Target, large ribosomal subunit protein uL29 from Wolbachia sp. subsp. Drosophila simulans: MDIADIESRSSQELHEILVNLRKEFVNLVFQKKLGQCNNISRFSLIRKSIARILTTLNKRRREEKNA

Starting binder, a 126-residue nanobody (VHH): QVQLVESGGGLVQPGGSLRLSCAASGSKFSVKPWGWYRQAPGKQRELVAHITILGEADYADSVKGRFTISRDNAKNTVYLQMNSLKPEDTAVYYCNEAPTVGTQLSLGQAPGLPSWGQGTQVTVSS

Predicted starting complex, target first:
């Protein structure tokens, strides 16, 4: 997900996306262990998207404390 | 409440093509993975195509190379392009969320979900 898409979403939507991305990451780990997935780009895409979502959620949490 | 409206089914000859559409109401369409399921008479509903939140697709072996799933988050719509249709593809087709579990996606099985649409009938007659 790009930054503009992430910032357009509510924190609740981002938390739900995060849960589903973590499940997909675990599924890819299992597929890789079974020799069924060698697609490194899928791992990278998920990791980058999770990191961007967490950064945005942390920024919003800090802003709520300062309100 | 999520409402699911499948369309695009019909009667086709073997080798034919159909494009299914699914309109999903609700603000949470884009935060979920989605899938197309089918149920033939006397059989269990099975997952045949899955698309992730990030737009990556997986397919059951029986349809791989013939079916293409896609999604349009702006329209809350999931599509299934079906090519090279065979008589064994005859079924009622449904769309729904397709939760990913911590194991390989259970293609060919349908999870227990709270609600389903009416589906769209696909008939491939020889």
């Amino acid at each position: 997900m790009d930054i503009a898409d992430i910032e357009s979403r509510s924190s609740q939507e981002l938390h739900e996306i995060l849960v589903n991305l973590r499940k997909e990451f675990v599924n890819l780990v299992f597929q890789k262990k079974l020799g069924q997935c060698n697609n490194i780009s899928r791992f990278s895409l998920i990791r980058k998207s999770i990191a961007r979502i967490l950064t945005t959620l942390n920024k919003r949490r800090r802003e709520e404390k300062n309100a | 409440q999520v409402q699911l409206v499948e369309s695009g089914g019909g009667l086709v000859q073997p080798g034919g093509s159909l494009r299914l559409s699914c309109a999903a109401s609700g603000s949470k369409f884009s935060v979920k993975p989605w899938g197309w399921y089918r149920q033939a008479p006397g059989k269990q509903r099975e997952l045949v195509a899955h698309i992730t939140i990030l737009g990556e697709a997986d397919y059951a072996d029986s349809v791989k190379g013939r079916f293409t799933i896609s999604r349009d988050n702006a329209k809350n719509t999931v599509y299934l392009q079906m090519n090279s249709l065979k008589p064994e593809d005859t079924a009622v087709y449904y769309c729904n969320e397709a939760p990913t579990v911590g194991t390989q996606l259970s293609l060919g099985q349908a999870p227990g979900l709270p609600s389903w649409g009416q589906g769209t009938q696909v008939t491939v007659s020889s």

The site was a mostly helical face of the target. The binder's CDR1 lay by Arg9, Glu13, Glu16, Ile17 and Asn20; CDR2 reached Met1, Leu21, Arg42, Leu45 and Ile46; and CDR3 lay by Lys23, Glu24 and Asn27. Numbering is sequential along each chain rather than by an antibody scheme. Changed residues are always the binder's, and the partners they touch are the target's.

None of these binders was made or assayed, so all structures and outcomes are computed predictions.

## Variant 1

Val31Ala, Val101Leu and Gly102Asn were applied to the starting design. In CDR1, Val31 had rested against Glu13, Glu16 and Ile17, with a backbone hydrogen bond to Asn20. In CDR3, Val101 had grazed Asn27, and Gly102 the target's Phe30.

The set was computed to be neutral, so the starting design remained the running best. Ala31 lost Glu13 but kept its other partners, and the CDR3 contacts stayed faint. Gains elsewhere may have compensated: the binder's Ser30 hydrogen-bonded to Glu13, and its Ile53 reached Leu21 and Glu24.

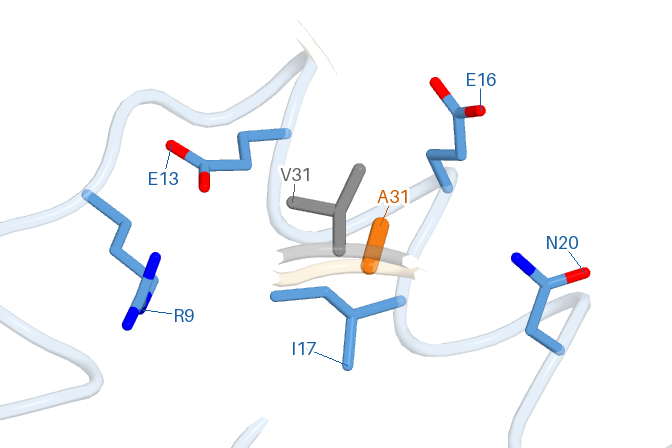
Val31Ala near the target's Glu13, Glu16, Ile17 and Asn20, with the old side chain gray, the new one orange and target residues blue. In every panel, a dashed line is a polar contact in that particular model; only those that persist from model to model count as bonds in the text.

## Variant 2

Lys28Ser replaced a CDR1 lysine that had formed a salt bridge with Glu16. Leu54Trp replaced a CDR2 leucine that had nestled among Met1, Leu21, Leu45 and Ile46.

The calculation disfavored the pair, which was dropped. The binder could not be placed reliably, leaving the new contacts unknown. Serine cannot form the salt bridge, and tryptophan may have been too bulky for the hydrophobic patch.

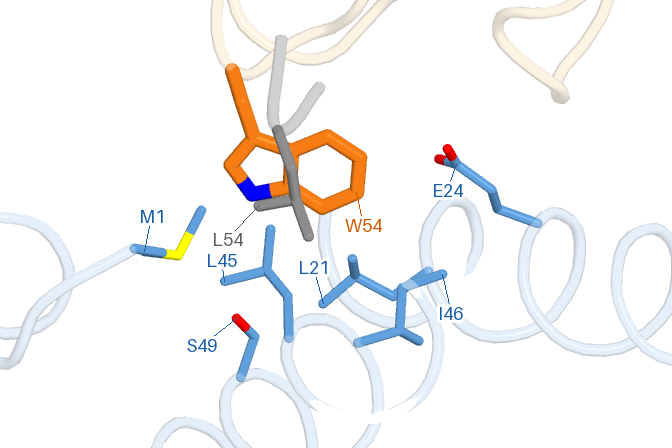
Leu54Trp beside the target's Met1, Leu21, Leu45 and Ile46.

## Variant 3

Ile53Gln and Leu54Met altered neighboring CDR2 residues. Ile53 had lain against Ile17 and Asn20, and Leu54 in the hydrophobic patch.

Together they were expected to hurt greatly and were discarded. No dependable model of the complex emerged. A polar amide may have suited Ile17 poorly, and flexible methionine may have fitted less snugly than leucine.

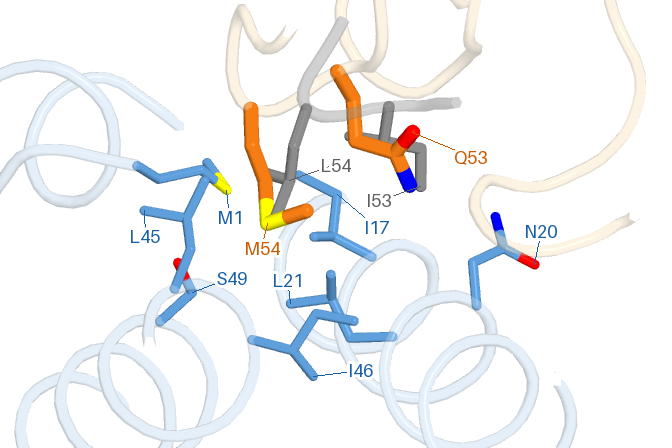
Ile53Gln and Leu54Met with the target's Ile17, Asn20, Leu21 and Leu45.

## Variant 4

This variant combined Ser30Arg, Ile53Phe and Thr103Ser. Ser30 in CDR1 had hydrogen-bonded to Arg9, Ile53 had touched Ile17 and Asn20, and Thr103 in CDR3 had brushed Asn27.

It was computed to be strongly unfavorable and was not kept. Its position on the target was uncertain. Arginine could have been repelled by Arg9, or the phenyl ring could have crowded the helix.

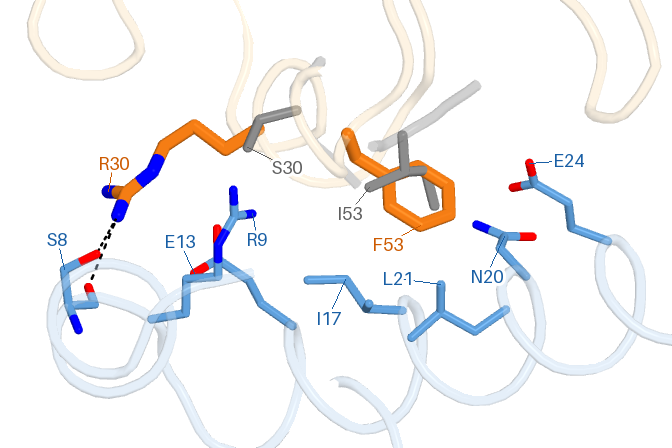
Ser30Arg and Ile53Phe near the target's Arg9, Ile17 and Asn20.

## Variant 5

Leu54Phe came with Gly102Pro. Leu54 had occupied the hydrophobic patch, while Gly102 had only skimmed the target's Phe30.

The pair was heavily disfavored by the calculation and set aside, with no trustworthy binding geometry. Phenylalanine is hydrophobic but wider and flatter than leucine, and may not have fitted. Proline could also have denied CDR3 a backbone shape that glycine allowed.

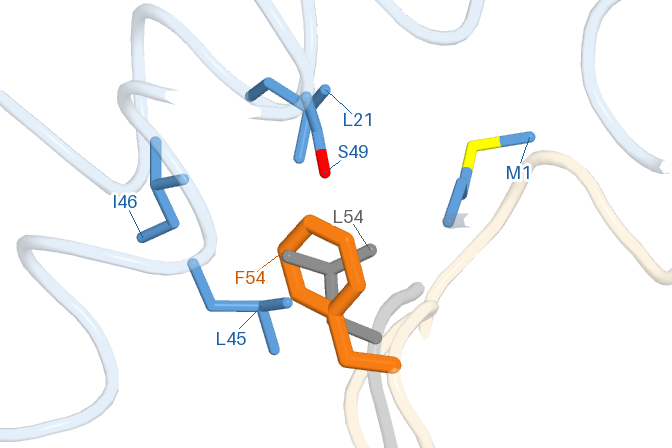
Leu54Phe among the target's Met1, Leu21, Leu45 and Ile46.

## Variant 6

The changes were Leu54Ile, Asp58Pro and Leu105Phe. Leu54 had sat in the hydrophobic patch, Asp58 in CDR2 had formed a salt bridge with Arg42, and Leu105 in CDR3 had lacked a regular partner.

Expected to hurt, the set was left behind. The model did not settle on a placement. Proline removed the charge facing Arg42, and isoleucine branches closer to the backbone than leucine; either might have mattered.

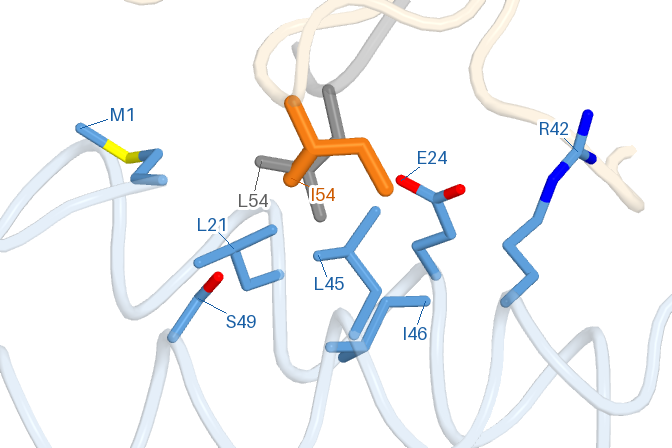
Leu54Ile near the target's Leu21, Arg42, Leu45 and Ile46.

## Variant 7

Lys28Arg, Val31Thr and Glu56Tyr were made together. Lys28 had paired with Glu16, Val31 had lain against Glu13, Glu16 and Ile17, and Glu56 in CDR2 had formed a salt bridge with Arg42.

The calculation favored this variant, and it became the running best. Arg28 kept the salt bridge, reached Glu13 and hydrogen-bonded to Gln12. Thr31, shaped like valine but bearing a hydroxyl, kept the old contacts and added a hydrogen bond to Glu16. Tyr56 gave up the salt bridge but lay against Arg42 and Leu45. Richer hydrogen bonding to the acidic helix plausibly contributed, though no change was isolated.

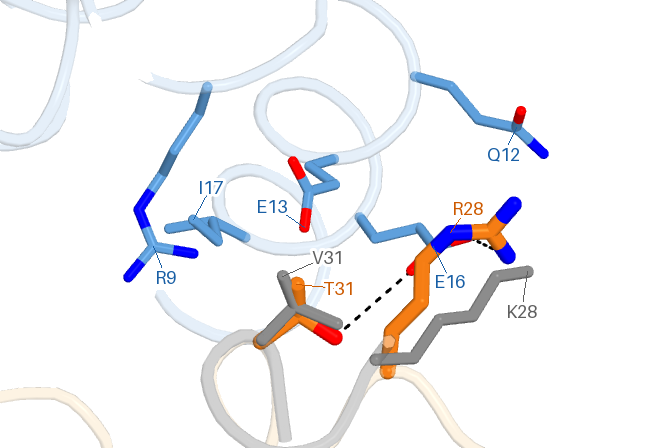
Lys28Arg and Val31Thr facing the target's Gln12, Glu13, Glu16 and Ile17.

## Variant 8

Ile53Arg, Asp58Ile and Val101Arg were introduced next. In the running best, Ile53 had touched Ile17 and Asn20, Asp58 had paired with Arg42, and the Val101 backbone had hydrogen-bonded to Asn27.

The computed effect was very unfavorable, and none was retained. The complex could not be modelled with confidence. Likely liabilities were a charge beside hydrophobic Ile17 and the loss of the acid facing Arg42.

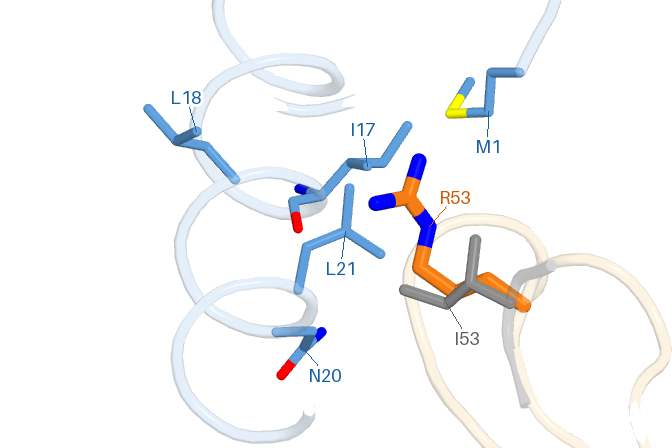
Ile53Arg, laid onto the earlier design's pose, near the target's Ile17, Asn20 and Leu21.

## Variant 9

Val101Thr and Thr103Val exchanged similarly shaped side chains in CDR3. Val101 had made a backbone hydrogen bond to Asn27, which Thr103 had grazed.

The swap was expected to make little difference, and the running best stood. Both new residues only brushed Asn27. Even with the hydrogen bond gone, this edge of the interface seemed tolerant.

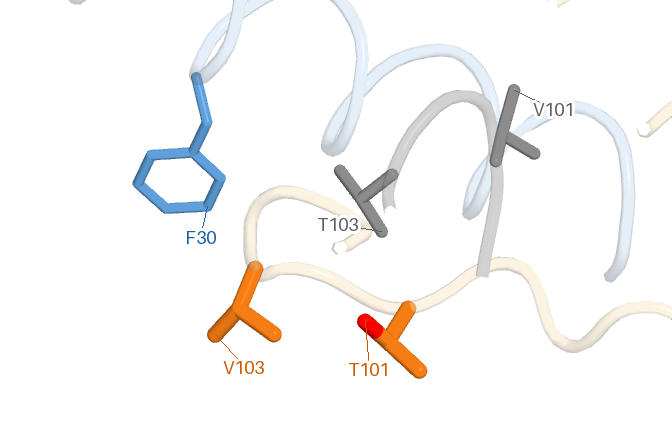
Val101Thr and Thr103Val near the target's Phe30, with the old binder laid onto the new pose.

## Variant 10

Arg28His accompanied Ile53Trp. Arg28 had engaged Gln12, Glu13 and Glu16, and Ile53 had rested on Ile17 and Asn20.

The calculation strongly disfavored the pair, which went no further and gave no reliable placement. Histidine, shorter and mostly uncharged, was probably a poor partner for Glu16, while tryptophan may have overfilled the space at position 53.

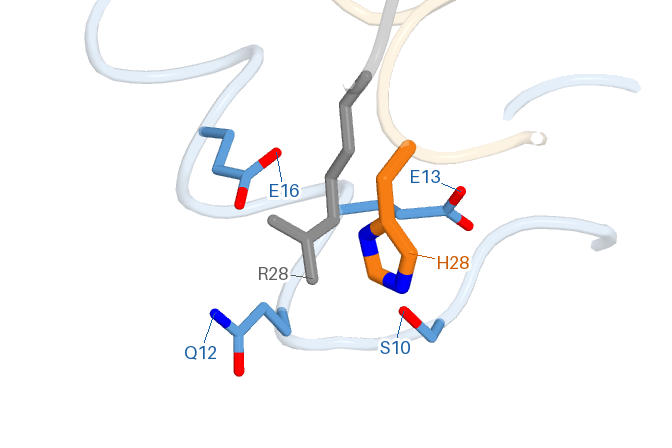
Arg28His beside the target's Gln12, Glu13 and Glu16.

## Variant 11

Thr52Ser trimmed a CDR2 residue that had leaned on Glu24. Gln104Arg altered a CDR3 residue with no consistent partner.

These changes were computed to be favorable and joined the running best. Ser52 only skimmed Glu24 and Arg42, while Arg104 reached Leu34. The longer side chain may have usefully extended the interface, or serine may have eased crowding; the contacts did not settle which.

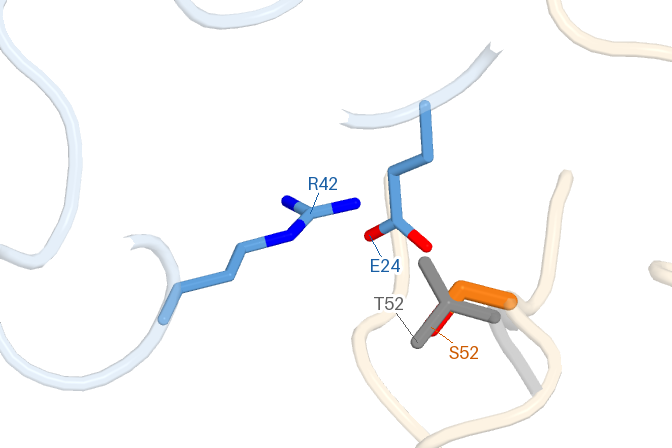
Thr52Ser near the target's Glu24 and Arg42.

## Variant 12

Thr100Pro and Arg104Leu both fell in CDR3, where Thr100 had lain against Lys23 and Arg104 against Leu34.

The pair was expected to help and was carried forward as the running best. Pro100 kept Lys23, and Leu104 merely grazed Gln36. The binder's Val101 now settled against the target's Glu24, Asn27 and Leu28, although the binder's Pro33 lost Asn20 and its Ile53 lost Ile17. Proline restricts the backbone and may have held the loop closer to the helix, but it was not tested alone.

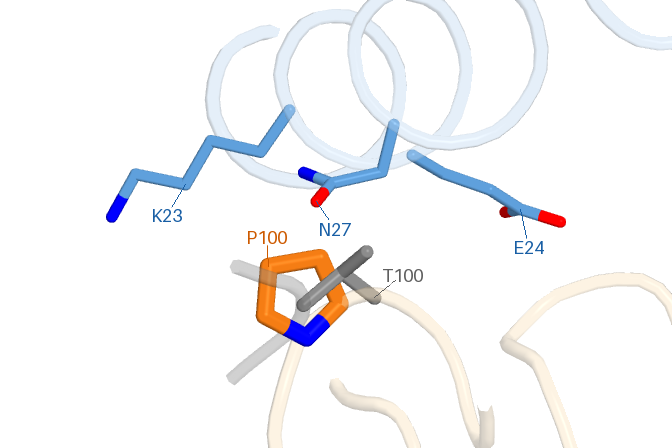
Thr100Pro alongside the target's Lys23, Glu24 and Asn27.

## Variant 13

Thr31Val and Tyr56Glu restored starting residues, alongside Val101Gly. Thr31 had hydrogen-bonded to Glu16, Tyr56 had lain against Arg42, and Val101 had touched the target's Glu24, Asn27 and Leu28.

This combination was strongly disfavored by the calculation and was abandoned. Val31 lost the bond to Glu16, and Glu56 touched Arg42 and Leu45 without regaining its salt bridge. Gly101 traded its packing for a backbone hydrogen bond to the target's Gln31, which the binder's Thr103 no longer touched. Loss of the hydroxyl, the ring or the valine side chain could each have contributed.

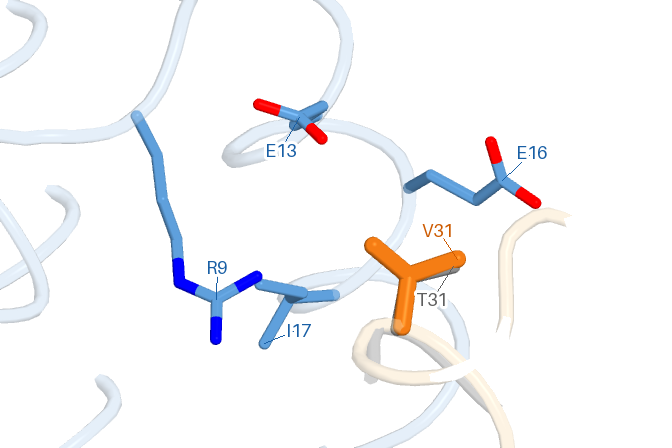
Thr31Val near the target's Glu13, Glu16 and Ile17.

## Variant 14

Val101Gly was paired here with Gly108Ala, also in CDR3. Val101 had rested on the target's Glu24, Asn27 and Leu28; Gly108 had made no lasting contact.

The computed effect was roughly neutral, leaving the running best unchanged. Gly101 again bonded to the target's Gln31, and Ala108 found no partner. The binder's Pro100 gained Asn20, Glu24 and Asn27, perhaps compensating. This suggested that the penalty in variant 13 came mainly from position 31, position 56 or both.

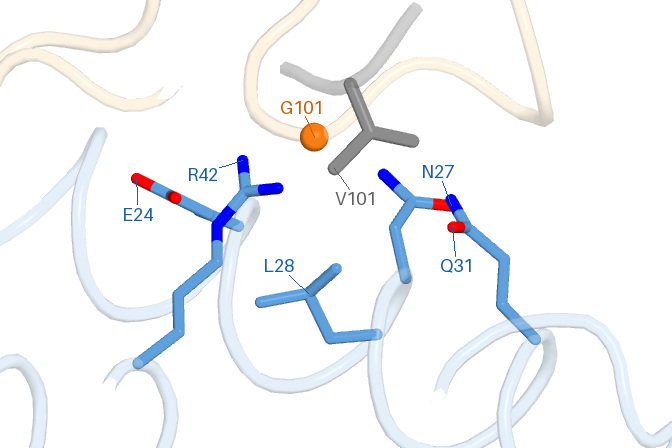
Val101Gly near the target's Glu24, Asn27, Leu28 and Gln31.

## Variant 15

Thr31Asn, Tyr56Phe and Val101Ile revisited three positions. Thr31 had both touched and hydrogen-bonded to Glu16, Tyr56 had met Arg42, and Val101 had spanned the target's Glu24, Asn27 and Leu28.

The set was expected to hurt substantially and was not adopted. Asn31 hydrogen-bonded to Arg9 and Glu16 but no longer nestled against Glu16. Phe56 touched Arg42 and Leu45, and Ile101 lost the target's Leu28. These modest shifts did not clearly explain so large a penalty, though threonine's shape or tyrosine's hydroxyl may have mattered.

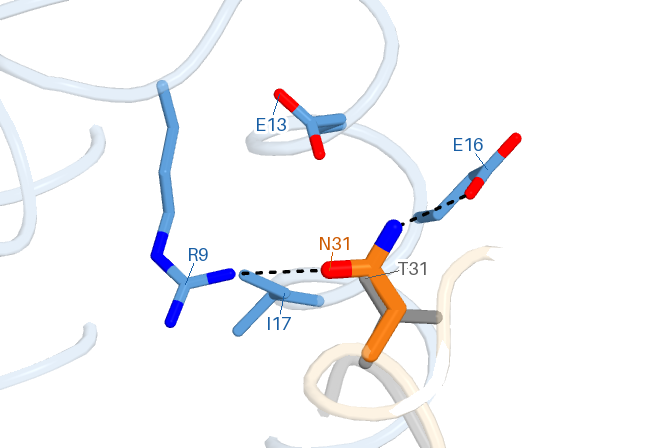
Thr31Asn with the target's Arg9, Glu13, Glu16 and Ile17.

## Variant 16

Ser30Thr, Tyr56Asn and Leu105Phe spanned all three CDRs. Ser30 had hydrogen-bonded to Arg9, Tyr56 had leaned on Arg42, and Leu105 had lacked a steady partner.

The variant was computed to be unfavorable, and the running best held. Thr30 kept the hydrogen bond, Asn56 still touched Arg42, and Phe105 reached Gln36. However, the binder's Val101 and Thr103 lost the target's Leu28 and Gln31, respectively. A shifted CDR3, or a smaller surface against Arg42, may have been responsible.

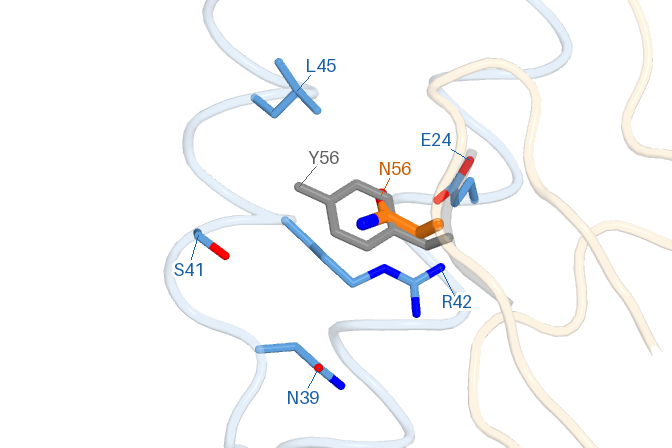
Tyr56Asn near the target's Ser41, Arg42 and Leu45.

## Variant 17

Thr31Val, Ile53Arg and Thr103Ser were combined. Thr31 had hydrogen-bonded to Glu16, Ile53 now lay against Asn20 and Leu21, and Thr103 against the target's Gln31.

The calculation disfavored them by a wide margin, and they were not kept. No credible placement emerged. As in variant 8, arginine at position 53 may have been ill suited to its partly hydrophobic surroundings, here compounded by losing the Thr31 hydroxyl.

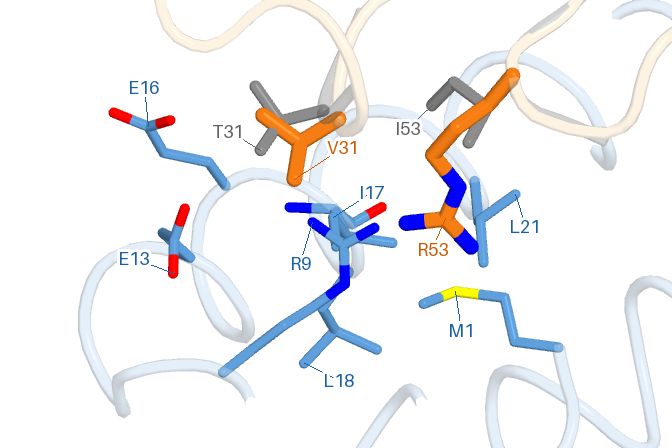
Thr31Val and Ile53Arg, laid onto the earlier design's pose, near the target's Glu16, Ile17 and Leu21.

## Overall best

Variant 12 was the overall best, carrying Lys28Arg, Val31Thr, Thr52Ser, Glu56Tyr, Thr100Pro and Gln104Leu. It was computed to be far more favorable than the start, with moderate confidence in the modelled interface.

Final sequence: QVQLVESGGGLVQPGGSLRLSCAASGSRFSTKPWGWYRQAPGKQRELVAHISILGYADYADSVKGRFTISRDNAKNTVYLQMNSLKPEDTAVYYCNEAPPVGTLLSLGQAPGLPSWGQGTQVTVSS

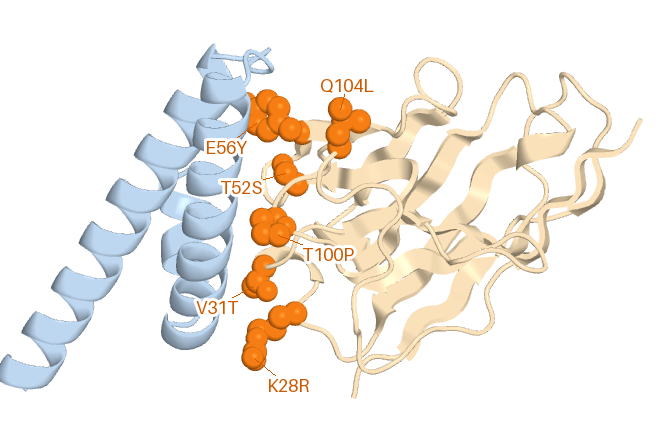
The final complex, with the target pale blue, the binder pale orange and side chains that differ from the start as orange spheres.

## What the target wants

The predictions favored a compact aliphatic center, with the binder's Ile53 against Asn20 and Leu21, and its Leu54 among Met1, Leu21, Leu45 and Ile46. Every variant that altered either was disfavored and lost a reliable placement, though each also carried other changes.

Around that center, the favored binder had a long cation, Arg28, and a small branched alcohol, Thr31, facing the target's Glu13 and Glu16, with Ser30 bonded to Arg9. At the target's Arg42, it offered an aromatic Tyr56 and an acidic Asp58. In CDR3, Pro100 lay against Lys23, while position 101 tolerated several uncharged residues.

The predictions argued against aromatic, polar or charged replacements at position 53, any tested substitute for Leu54, losing the charge at 28 or 58, and moving away from Thr31 and Tyr56 together.